A helical minibinder against the putative uridine kinase YDR020C

The target is YDR020C, a putative uridine kinase from Kluyveromyces; the chain used here may be just one domain of the protein.

Target sequence: MSRPIVINIASGHYAGAEQISESIKEKLQGIFKHEIKMINLNERAISPKQYSDKDYDFNKIIKEIECLPSTSGLVIVLVYGCYSIYDAKLNELSSLKVYVDSDGDKRLINMINQESVNASEELAACITHYMDRLRPEMIKYVEPSKAHADIILPSMNDNLGTAIIVDGIVKVVEQHQGGELKESPTLFPHLDFNIERLEMESERYYDLS

The site is mostly helical. One stretch presents the target's D105, K106, L108, I109 and I112, another runs from S120 to M131, and loops add D103 and N118. The binder is 65 residues long and faces this surface with its first two helices and the loop between them.

Starting binder: GDEEKFEIGELLYKYAKEFAKEDEIGRAIARIILKAVEEVYEEVKDPEHKAILEDRIKELRELLN

Here is the predicted structure of the unmutated complex.
């Protein structure tokens, strides 16, 4: 009956795709009762890891989304992880593609904190892994996929941008229930403009205070 | 052992130098690493290893000043 509304949320490693996705889920649950499914692509990596797109079977991921249980109700699927906007066929399913950006090597700071690195030996290993594996993967495969995003959030802590994404999803859901559009809405240029303007105004206000 | 701790300190020093040349975030990372080099210095017992790490710490403090 209804196909799921698919929202794709990507970032580099430790750059906030998971945190943003959880925040969106929580806000949507406060707004409506539609079922929200979470698919973490980072958990779908094939072992042993090559730190590349070869770690993922995108056709299998697409079949997983297409085979989600169909009910009389609408399902919203949040697909998140580093490669969530990498594959063209996966992107064709998407109603909205988000990339959560990060300044410089802030991802390494996030990694150190999230992994609770406390000893010099752990720190050396952490930085070595980041420099040898994660950073090259991000540069070669993940960061170029940002070009496919409809919306770019400048950080994982962007509450204004997250709220705008939530509002956009609600409008897509309303349009789906209204039956006027049969394809993904074309809101991303307008939504992208609004997010950038709101962020600029917010930054100017904080700088003045 | 002592030699393994010293090698960790040297590796951390090299990374701290790399990040210290970057932007504000890189310099913040370098300061985190400097603290770890200082901890290695306190743990290392060989006088030659300590002298080398002391010079490394001084250099990093100057870079991050």
């Amino acid at each position: 009956m209804s196909r799921p509304i698919v929202i794709n949320i990507a970032s580099g490693h430790y750059a906030g795709a998971e945190q943003i996705s959880e925040s969106i889920k929580e806000k949507l649950q406060g707004i409506f009762k539609h079922e929200i499914k979470m698919i973490n692509l980072n958990e779908r990596a094939i072992s042993p890891k090559q730190y590349s797109d070869k770690d993922y079977d995108f056709n299998k991921i697409i079949k997983e989304i297409e085979c989600l249980p169909s009910t009389s109700g609408l399902v919203i699927v949040l697909v998140y992880g580093c490669y969530s906007i990498y594959d063209a066929k996966l992107n064709e399913l998407s109603s909205l593609k988000v990339y959560v950006d990060s300044d410089g090597d802030k991802r390494l700071i996030n990694m150190i904190n999230q992994e609770s690195v406390n000893a010099s030996e752990e720190l050396a290993a952490c930085i070595t892994h980041y420099m040898d594996r994660l950073r090259p993967e991000m540069i070669k495969y993940v960061e170029p996929s940002k070009a496919h995003a409809d919306i770019i959030l400048p950080s994982m802590n962007d509450n204004l941008g997250t709220a705008i994404i939530v509002d956009g999803i609600v409008k897509v859901v309303e349009q789906h229930q209204g039956g006027e559009l049969k394809e993904s809405p074309t809101l991303f240029p307008h939504l992208d403009f609004n997010i950038e303007r709101l962020e600029m105004e917010s930054e100017r206000y904080y700088d003045l205070s | 052992g002592d030699e393994e701790k010293f090698e960790i300190g040297e590796l951390l020093y090299k990374y701290a130098k790399e990040f210290a040349k970057e932007d504000e975030i890189g310099r913040a990372i370098a300061r985190i690493i400097l603290k770890a080099v200082e901890e290695v210095y306190e743990e290392v017992k060989d006088p030659e290893h300590k002298a080398i790490l002391e010079d490394r710490i001084k250099e990093l403090r100057e870079l991050l000043n």

Every structure and outcome here is computed, and none has been confirmed by experiment. Each trial makes one or more swaps in the baseline, the best design so far, and is judged against it.

1. Swapping A to L at position 36 pushes predicted binding sharply downward. The binder's A36, on helix 2, lies against the target's S120, and with leucine there the model finds no convincing way to dock the binder. The likely reason is space: where a methyl group already reaches the target, a branched side chain could hold the two surfaces apart.

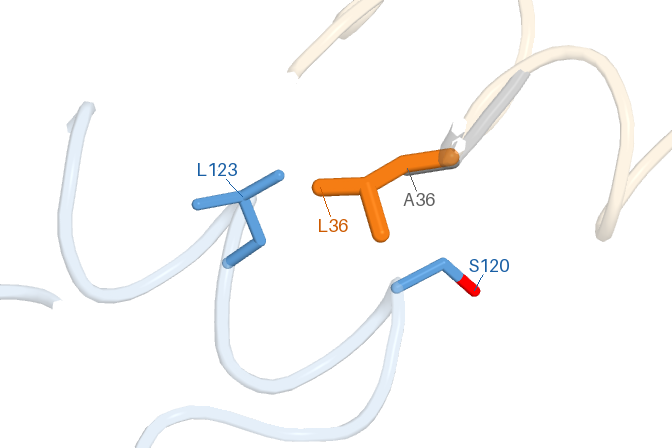
A to L at position 36, laid onto the earlier pose near the target's S120 and L123, with the old side chain gray, the new one orange and target residues blue. Dashes in these pictures mark polar contacts in a single prediction; the text counts only contacts that most of the models share.

2. As for I to R at position 33, the binder is predicted to hold the target much more loosely. The binder's I33, also on helix 2, makes a hydrophobic contact with the target's I127, and the arginine variant has no reliable placement. A charged group is costly to bury without a partner, which probably makes it a poor match for this nonpolar patch.

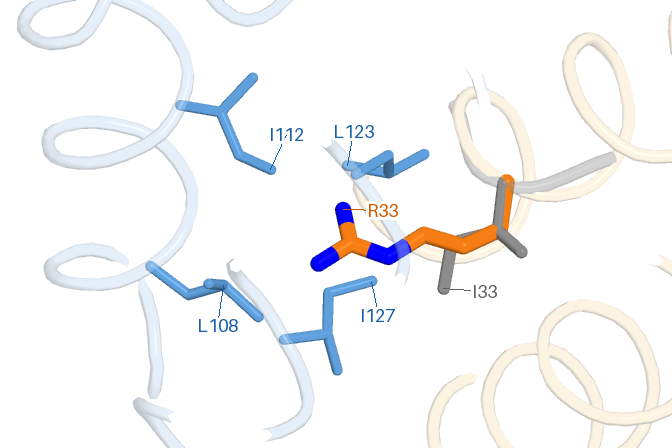
I to R at position 33, laid onto the earlier pose, with the target's L108, I112, L123 and I127.

3. With E to D at position 3, A to E at position 28 and I to N at position 29, the modelled complex seems far less tightly bound. In the baseline, the binder's E3 has no lasting contact, A28 grazes the target's I109, and I29 nestles against D105, L108 and I109. The variant's docking is uncertain. I suspect the polar asparagine in that largely hydrophobic spot, but the swaps arrive together and cannot be separated.

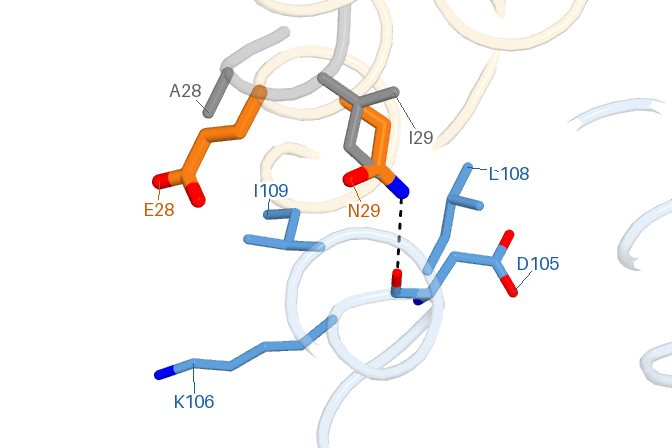
I to N at position 29 and A to E at position 28, with the target's D105, K106, L108 and I109.

4. Swapping E to Q at position 22 leaves predicted binding essentially where it was. The binder's E22, in the loop, forms a salt bridge with the target's R135 but also sits close to the like-charged D105. Glutamine gives up both interactions and only brushes D105, so the lost attraction and the relieved repulsion may roughly cancel. The baseline keeps E22.

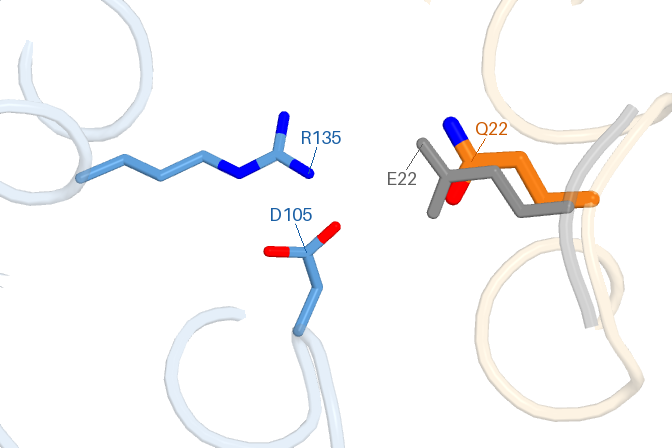
E to Q at position 22, with the target's D105 and R135.

5. For Y to L at position 15, the prediction is a much looser hold on the target. The binder's Y15, on helix 1, rests against the target's I127 and M131 and hydrogen bonds to T128. With leucine, no dependable arrangement emerges. Leucine is still hydrophobic, but it lacks the reach, flat ring and hydroxyl of tyrosine, and any of these could matter.

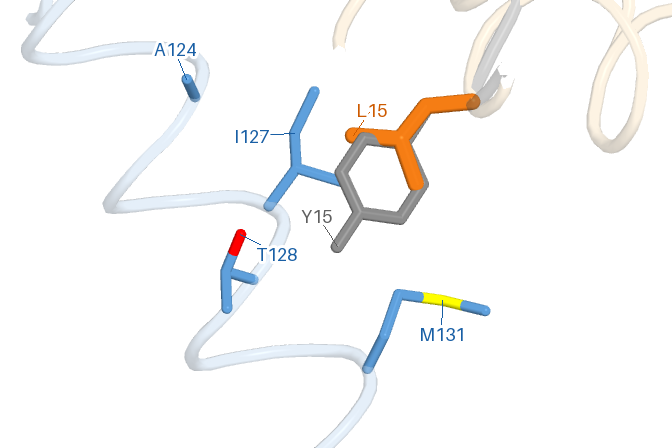
Y to L at position 15, laid onto the earlier pose, with the target's A124, I127, T128 and M131.

6. With L to H at position 12, the complex seems less tightly bound in the prediction. The binder's L12, on helix 1, fits against the target's S120, L123 and A124, whereas the histidine variant cannot be placed with confidence. A rigid, polar ring presumably suits this mostly aliphatic surface less well than leucine does.

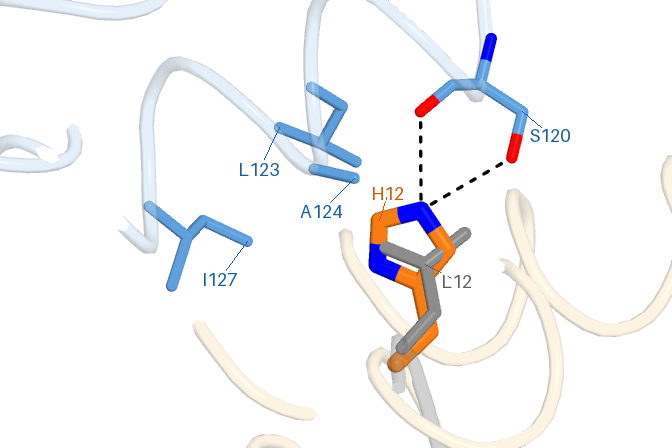
L to H at position 12, with the target's S120, L123, A124 and I127.

7. Swapping I to A at position 29 moves predicted binding down. Alanine is probably too short to reproduce the contacts of I29 with the target's D105, L108 and I109, and the docking becomes doubtful. Since this swap comes alone and adds no polar group, it suggests the position needs hydrophobic bulk.

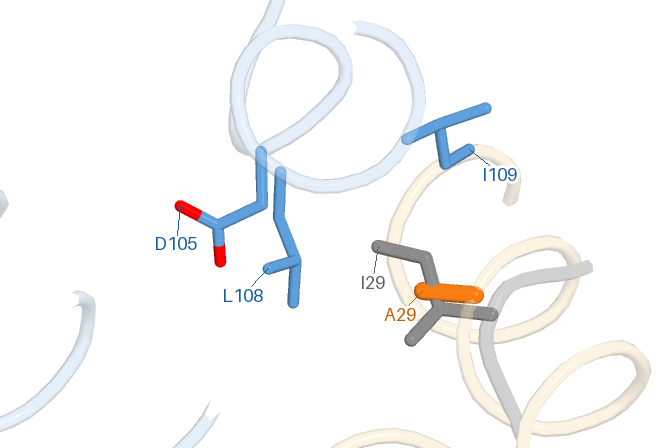
I to A at position 29, with the target's D105, L108 and I109.

8. Turning to Y to T at position 15, the binder is expected to grip more loosely. Again the model cannot settle on a placement. Threonine has a hydroxyl, but on a side chain that is probably too short to cover the target's I127 and M131 or to reach T128 as tyrosine does. Taken with trial 5, neither a smaller hydrophobe nor a small alcohol stands in for Y15.

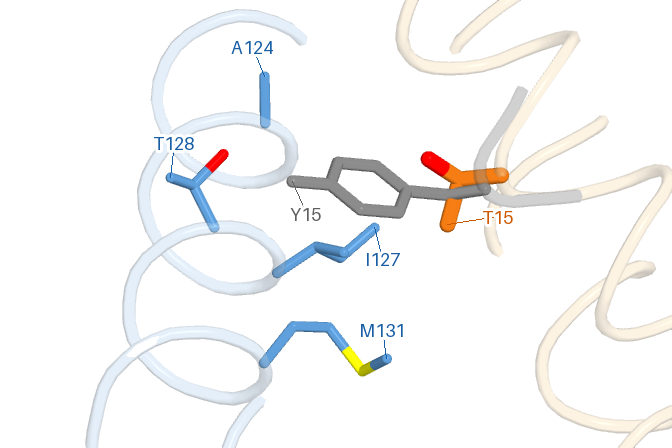
Y to T at position 15, with the target's A124, I127, T128 and M131.

9. With Y to M at position 15, F to L at position 19 and E to Q at position 22, the computed complex seems very much weaker. Helix 1 loses the rings of both Y15 and F19, the latter lying against the target's D105, L108 and M131, and no trustworthy pose remains. The glutamine made little difference alone, so the aromatic losses are the likelier cause, though their shares are unknown.

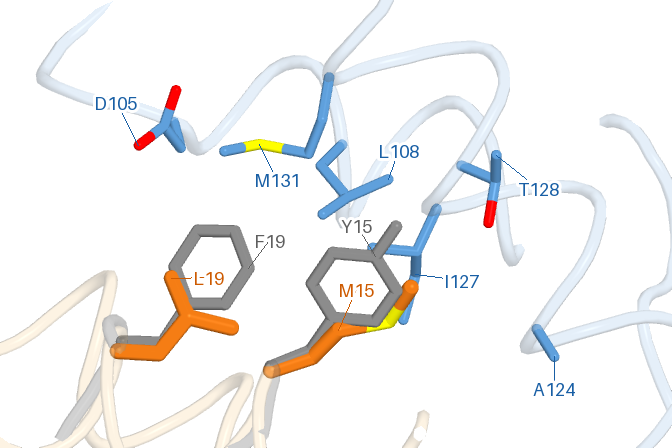
Y to M at position 15 and F to L at position 19, laid onto the earlier pose, with target residues including L108, I127, T128 and M131.

10. Swapping I to N at position 25 drives predicted binding sharply upward. The binder's I25, early in helix 2, leans on the target's D103 and K106, both charged. Asparagine keeps the K106 contact and adds a hydrogen bond to the backbone of D103. This polar edge of the site seems to prefer a side chain with a polar group over pure hydrocarbon. The N25 variant becomes the baseline.

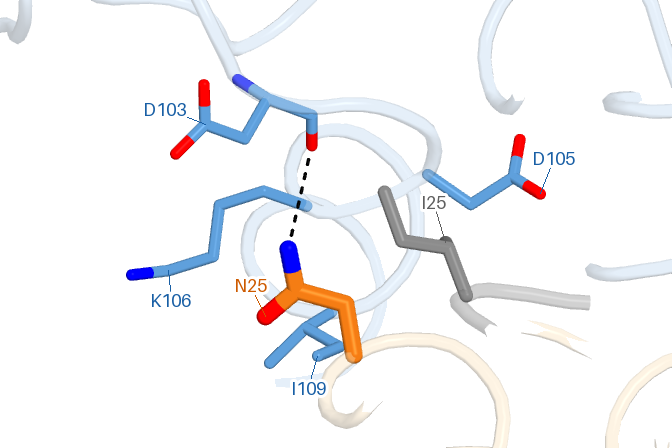
I to N at position 25, with the target's D103, D105, K106 and I109.

11. In the case of F to A at position 19, the predicted hold is far looser. In this baseline F19 lies against the target's D105 and L108, while alanine makes no lasting contact. The whole binder shifts: its I8 leaves the target's S120, and its L12 trades S120 and L123 for I127. The ring therefore appears to help seat helix 1 as well as supplying contacts of its own.

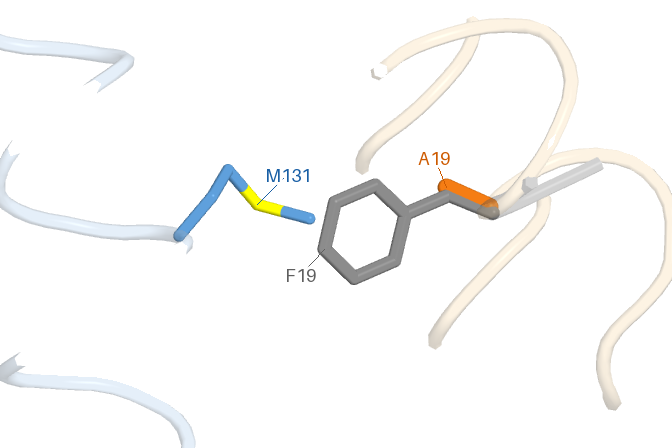
F to A at position 19, with the old binder laid onto the new pose and the target's M131 drawn.

12. With D to S at position 23, A to Q at position 28 and I to L at position 29, the modelled complex seems more tightly bound. In the binder's loop, D23 had no steady partner, whereas S23 hydrogen bonds to the target's D105. Q28 lies properly against I109, which alanine only grazed, and L29 keeps L108 and I109 while releasing D105. The binder's F19 also moves off D105 and picks up I127 and M131. Removing an acid near D105 and covering I109 better are both plausible gains, but no swap can be credited individually. All three enter the baseline.

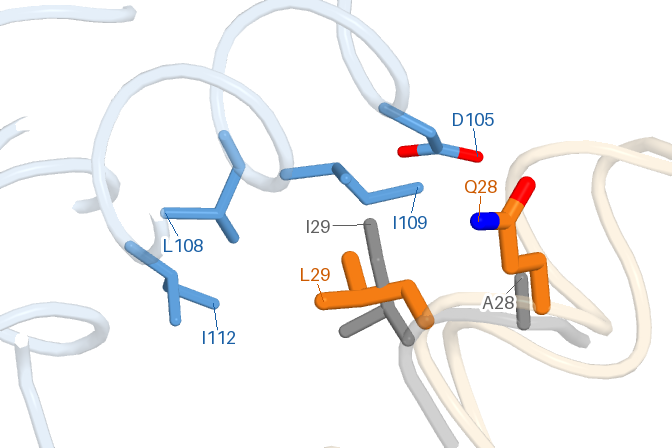
I to L at position 29 and A to Q at position 28, with the target's D105, L108, I109 and I112.

13. Swapping E to L at position 22 sends predicted binding steeply down. In the current baseline, E22 touches the target's D105 despite their like charges. Leucine contacts the target's L208 instead, away from the main site, and the binder's N25 loses its contact with K106. Removing the negative charge is evidently not enough; this loop position probably needs a polar side chain that can stay beside D105.

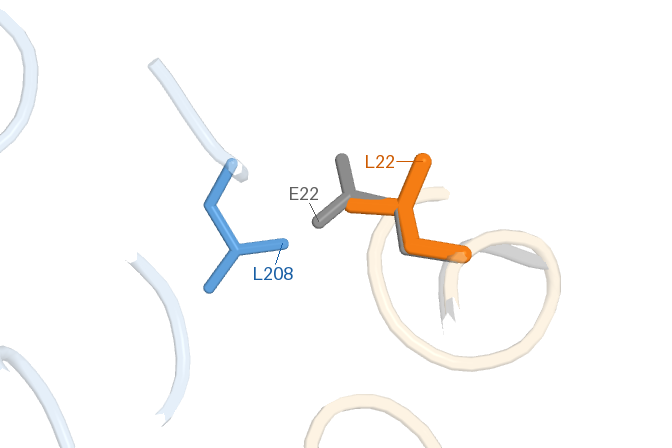
E to L at position 22, with the old binder laid onto the new pose and the target's L208 drawn.

14. As for E to R at position 22, the binder is predicted to hold the target more tightly. Arginine stays against the target's D105 and turns the like-charge pairing into a salt bridge. The binder's F19 regains its D105 contact, although S23 loses its hydrogen bond to that residue. Charge complementarity is the natural explanation, since neither glutamine nor leucine brought a gain here. R22 is carried forward.

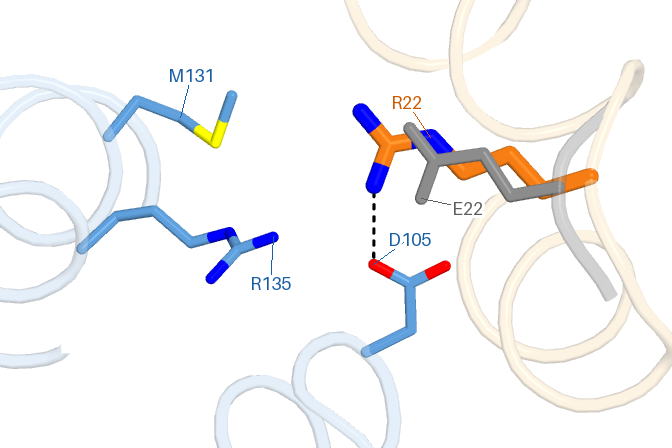
E to R at position 22, with the target's D105, M131 and R135.

15. With R to A at position 22, L to A at position 29 and E to Y at position 39, the complex seems far more loosely bound in the model. The alanines remove the side chains that bridge to the target's D105 and cover L108 and I109, while the tyrosine replaces a helix 2 residue that only skims N118 and S120. The binder's position becomes unclear. Trials 7 and 14 make both alanines suspects, and the effect of Y39 itself cannot be read.

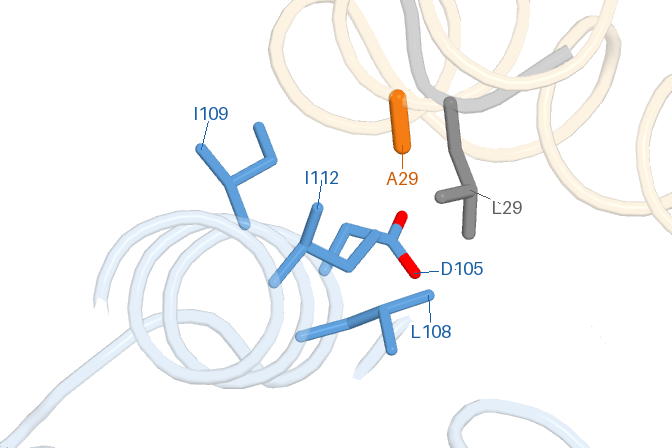
L to A at position 29, with the target's D105, L108, I109 and I112.

16. Swapping Q to Y at position 28 moves predicted binding in neither direction to speak of. Tyrosine lies against the target's I109, as glutamine does. Nearby, the binder's N25 gains I109 and loses some contact with D103, L29 gains D105, and I32 leaves I109. This looks like contact redistributed for no net benefit, and Q28 stays.

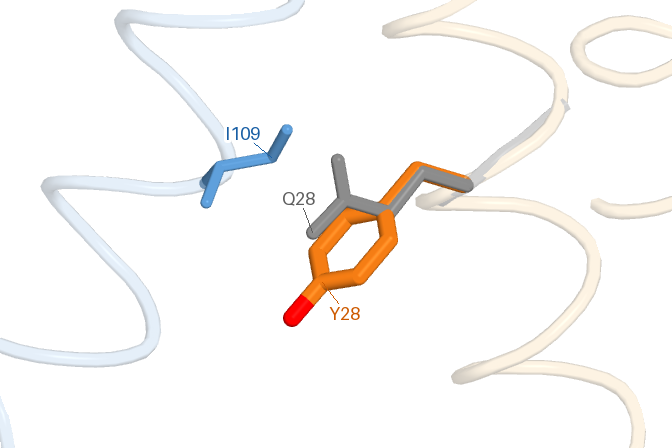
Q to Y at position 28, with the old binder laid onto the new pose and the target's I109 drawn.

17. For N to Y at position 25, the predicted grip is about the same as the baseline's. Tyrosine gives up the hydrogen bond to the target's D103 but still touches D103, D105 and K106, and it extends to I109. The binder's L29 gains D105 while I32 loses I109. Broader packing may make up for the missing bond, so that bond is apparently not indispensable. The baseline keeps N25.

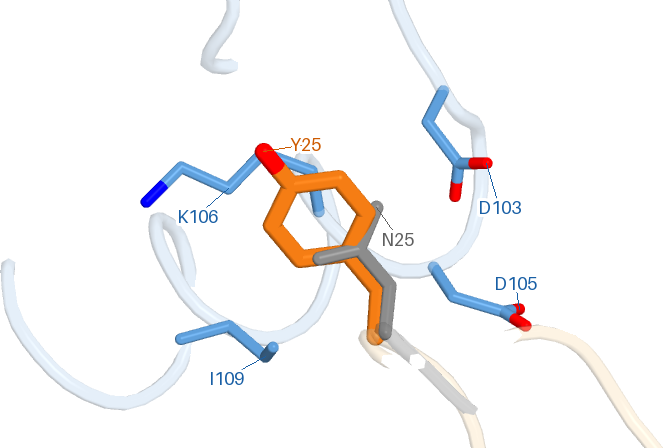
N to Y at position 25, with the target's D103, D105, K106 and I109.

The best design overall is the one from trial 14, which differs from the start by R22, S23, N25, Q28 and L29. It is predicted to bind far better than the starting binder, and its interface is modelled with confidence.

Final binder: GDEEKFEIGELLYKYAKEFAKRSENGRQLARIILKAVEEVYEEVKDPEHKAILEDRIKELRELLN

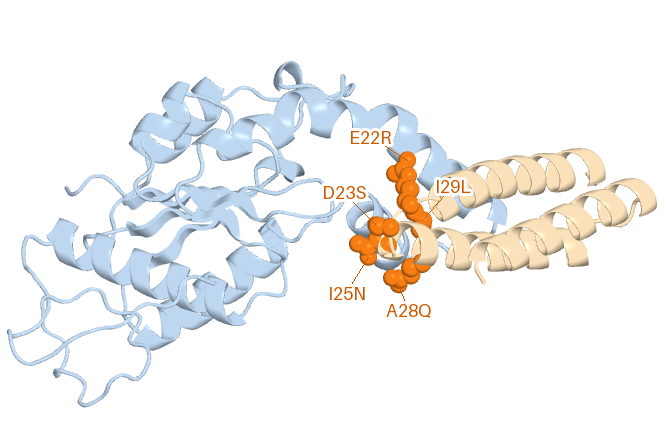
The whole final complex, with the target pale blue, the binder pale orange and the side chains that differ from the start as orange spheres.

For this target, the predictions favor a hydrophobic core with polar partners along its charged edge. On the binder's helix 1, they favor leucine at 12 against the target's L123 and A124, tyrosine at 15 for I127 and T128, and phenylalanine at 19 over D105 and L108; I8, never varied, lies against S120 and E121. On helix 2, they favor leucine or isoleucine at 29 for the target's L108 and I109, isoleucine at 33 for I127, and a small residue at 36, where the final binder's backbone hydrogen bonds to S120.

At the edge, the predictions favor arginine at binder position 22 to pair with the target's D105, and asparagine at 25 beside D103 and K106, with tyrosine doing about as well. Position 28 accepts glutamine or tyrosine against I109. They argue against shrinking the side chains at 15, 19 or 29, putting histidine at 12 or arginine at 33, and placing leucine at either 22 or 36.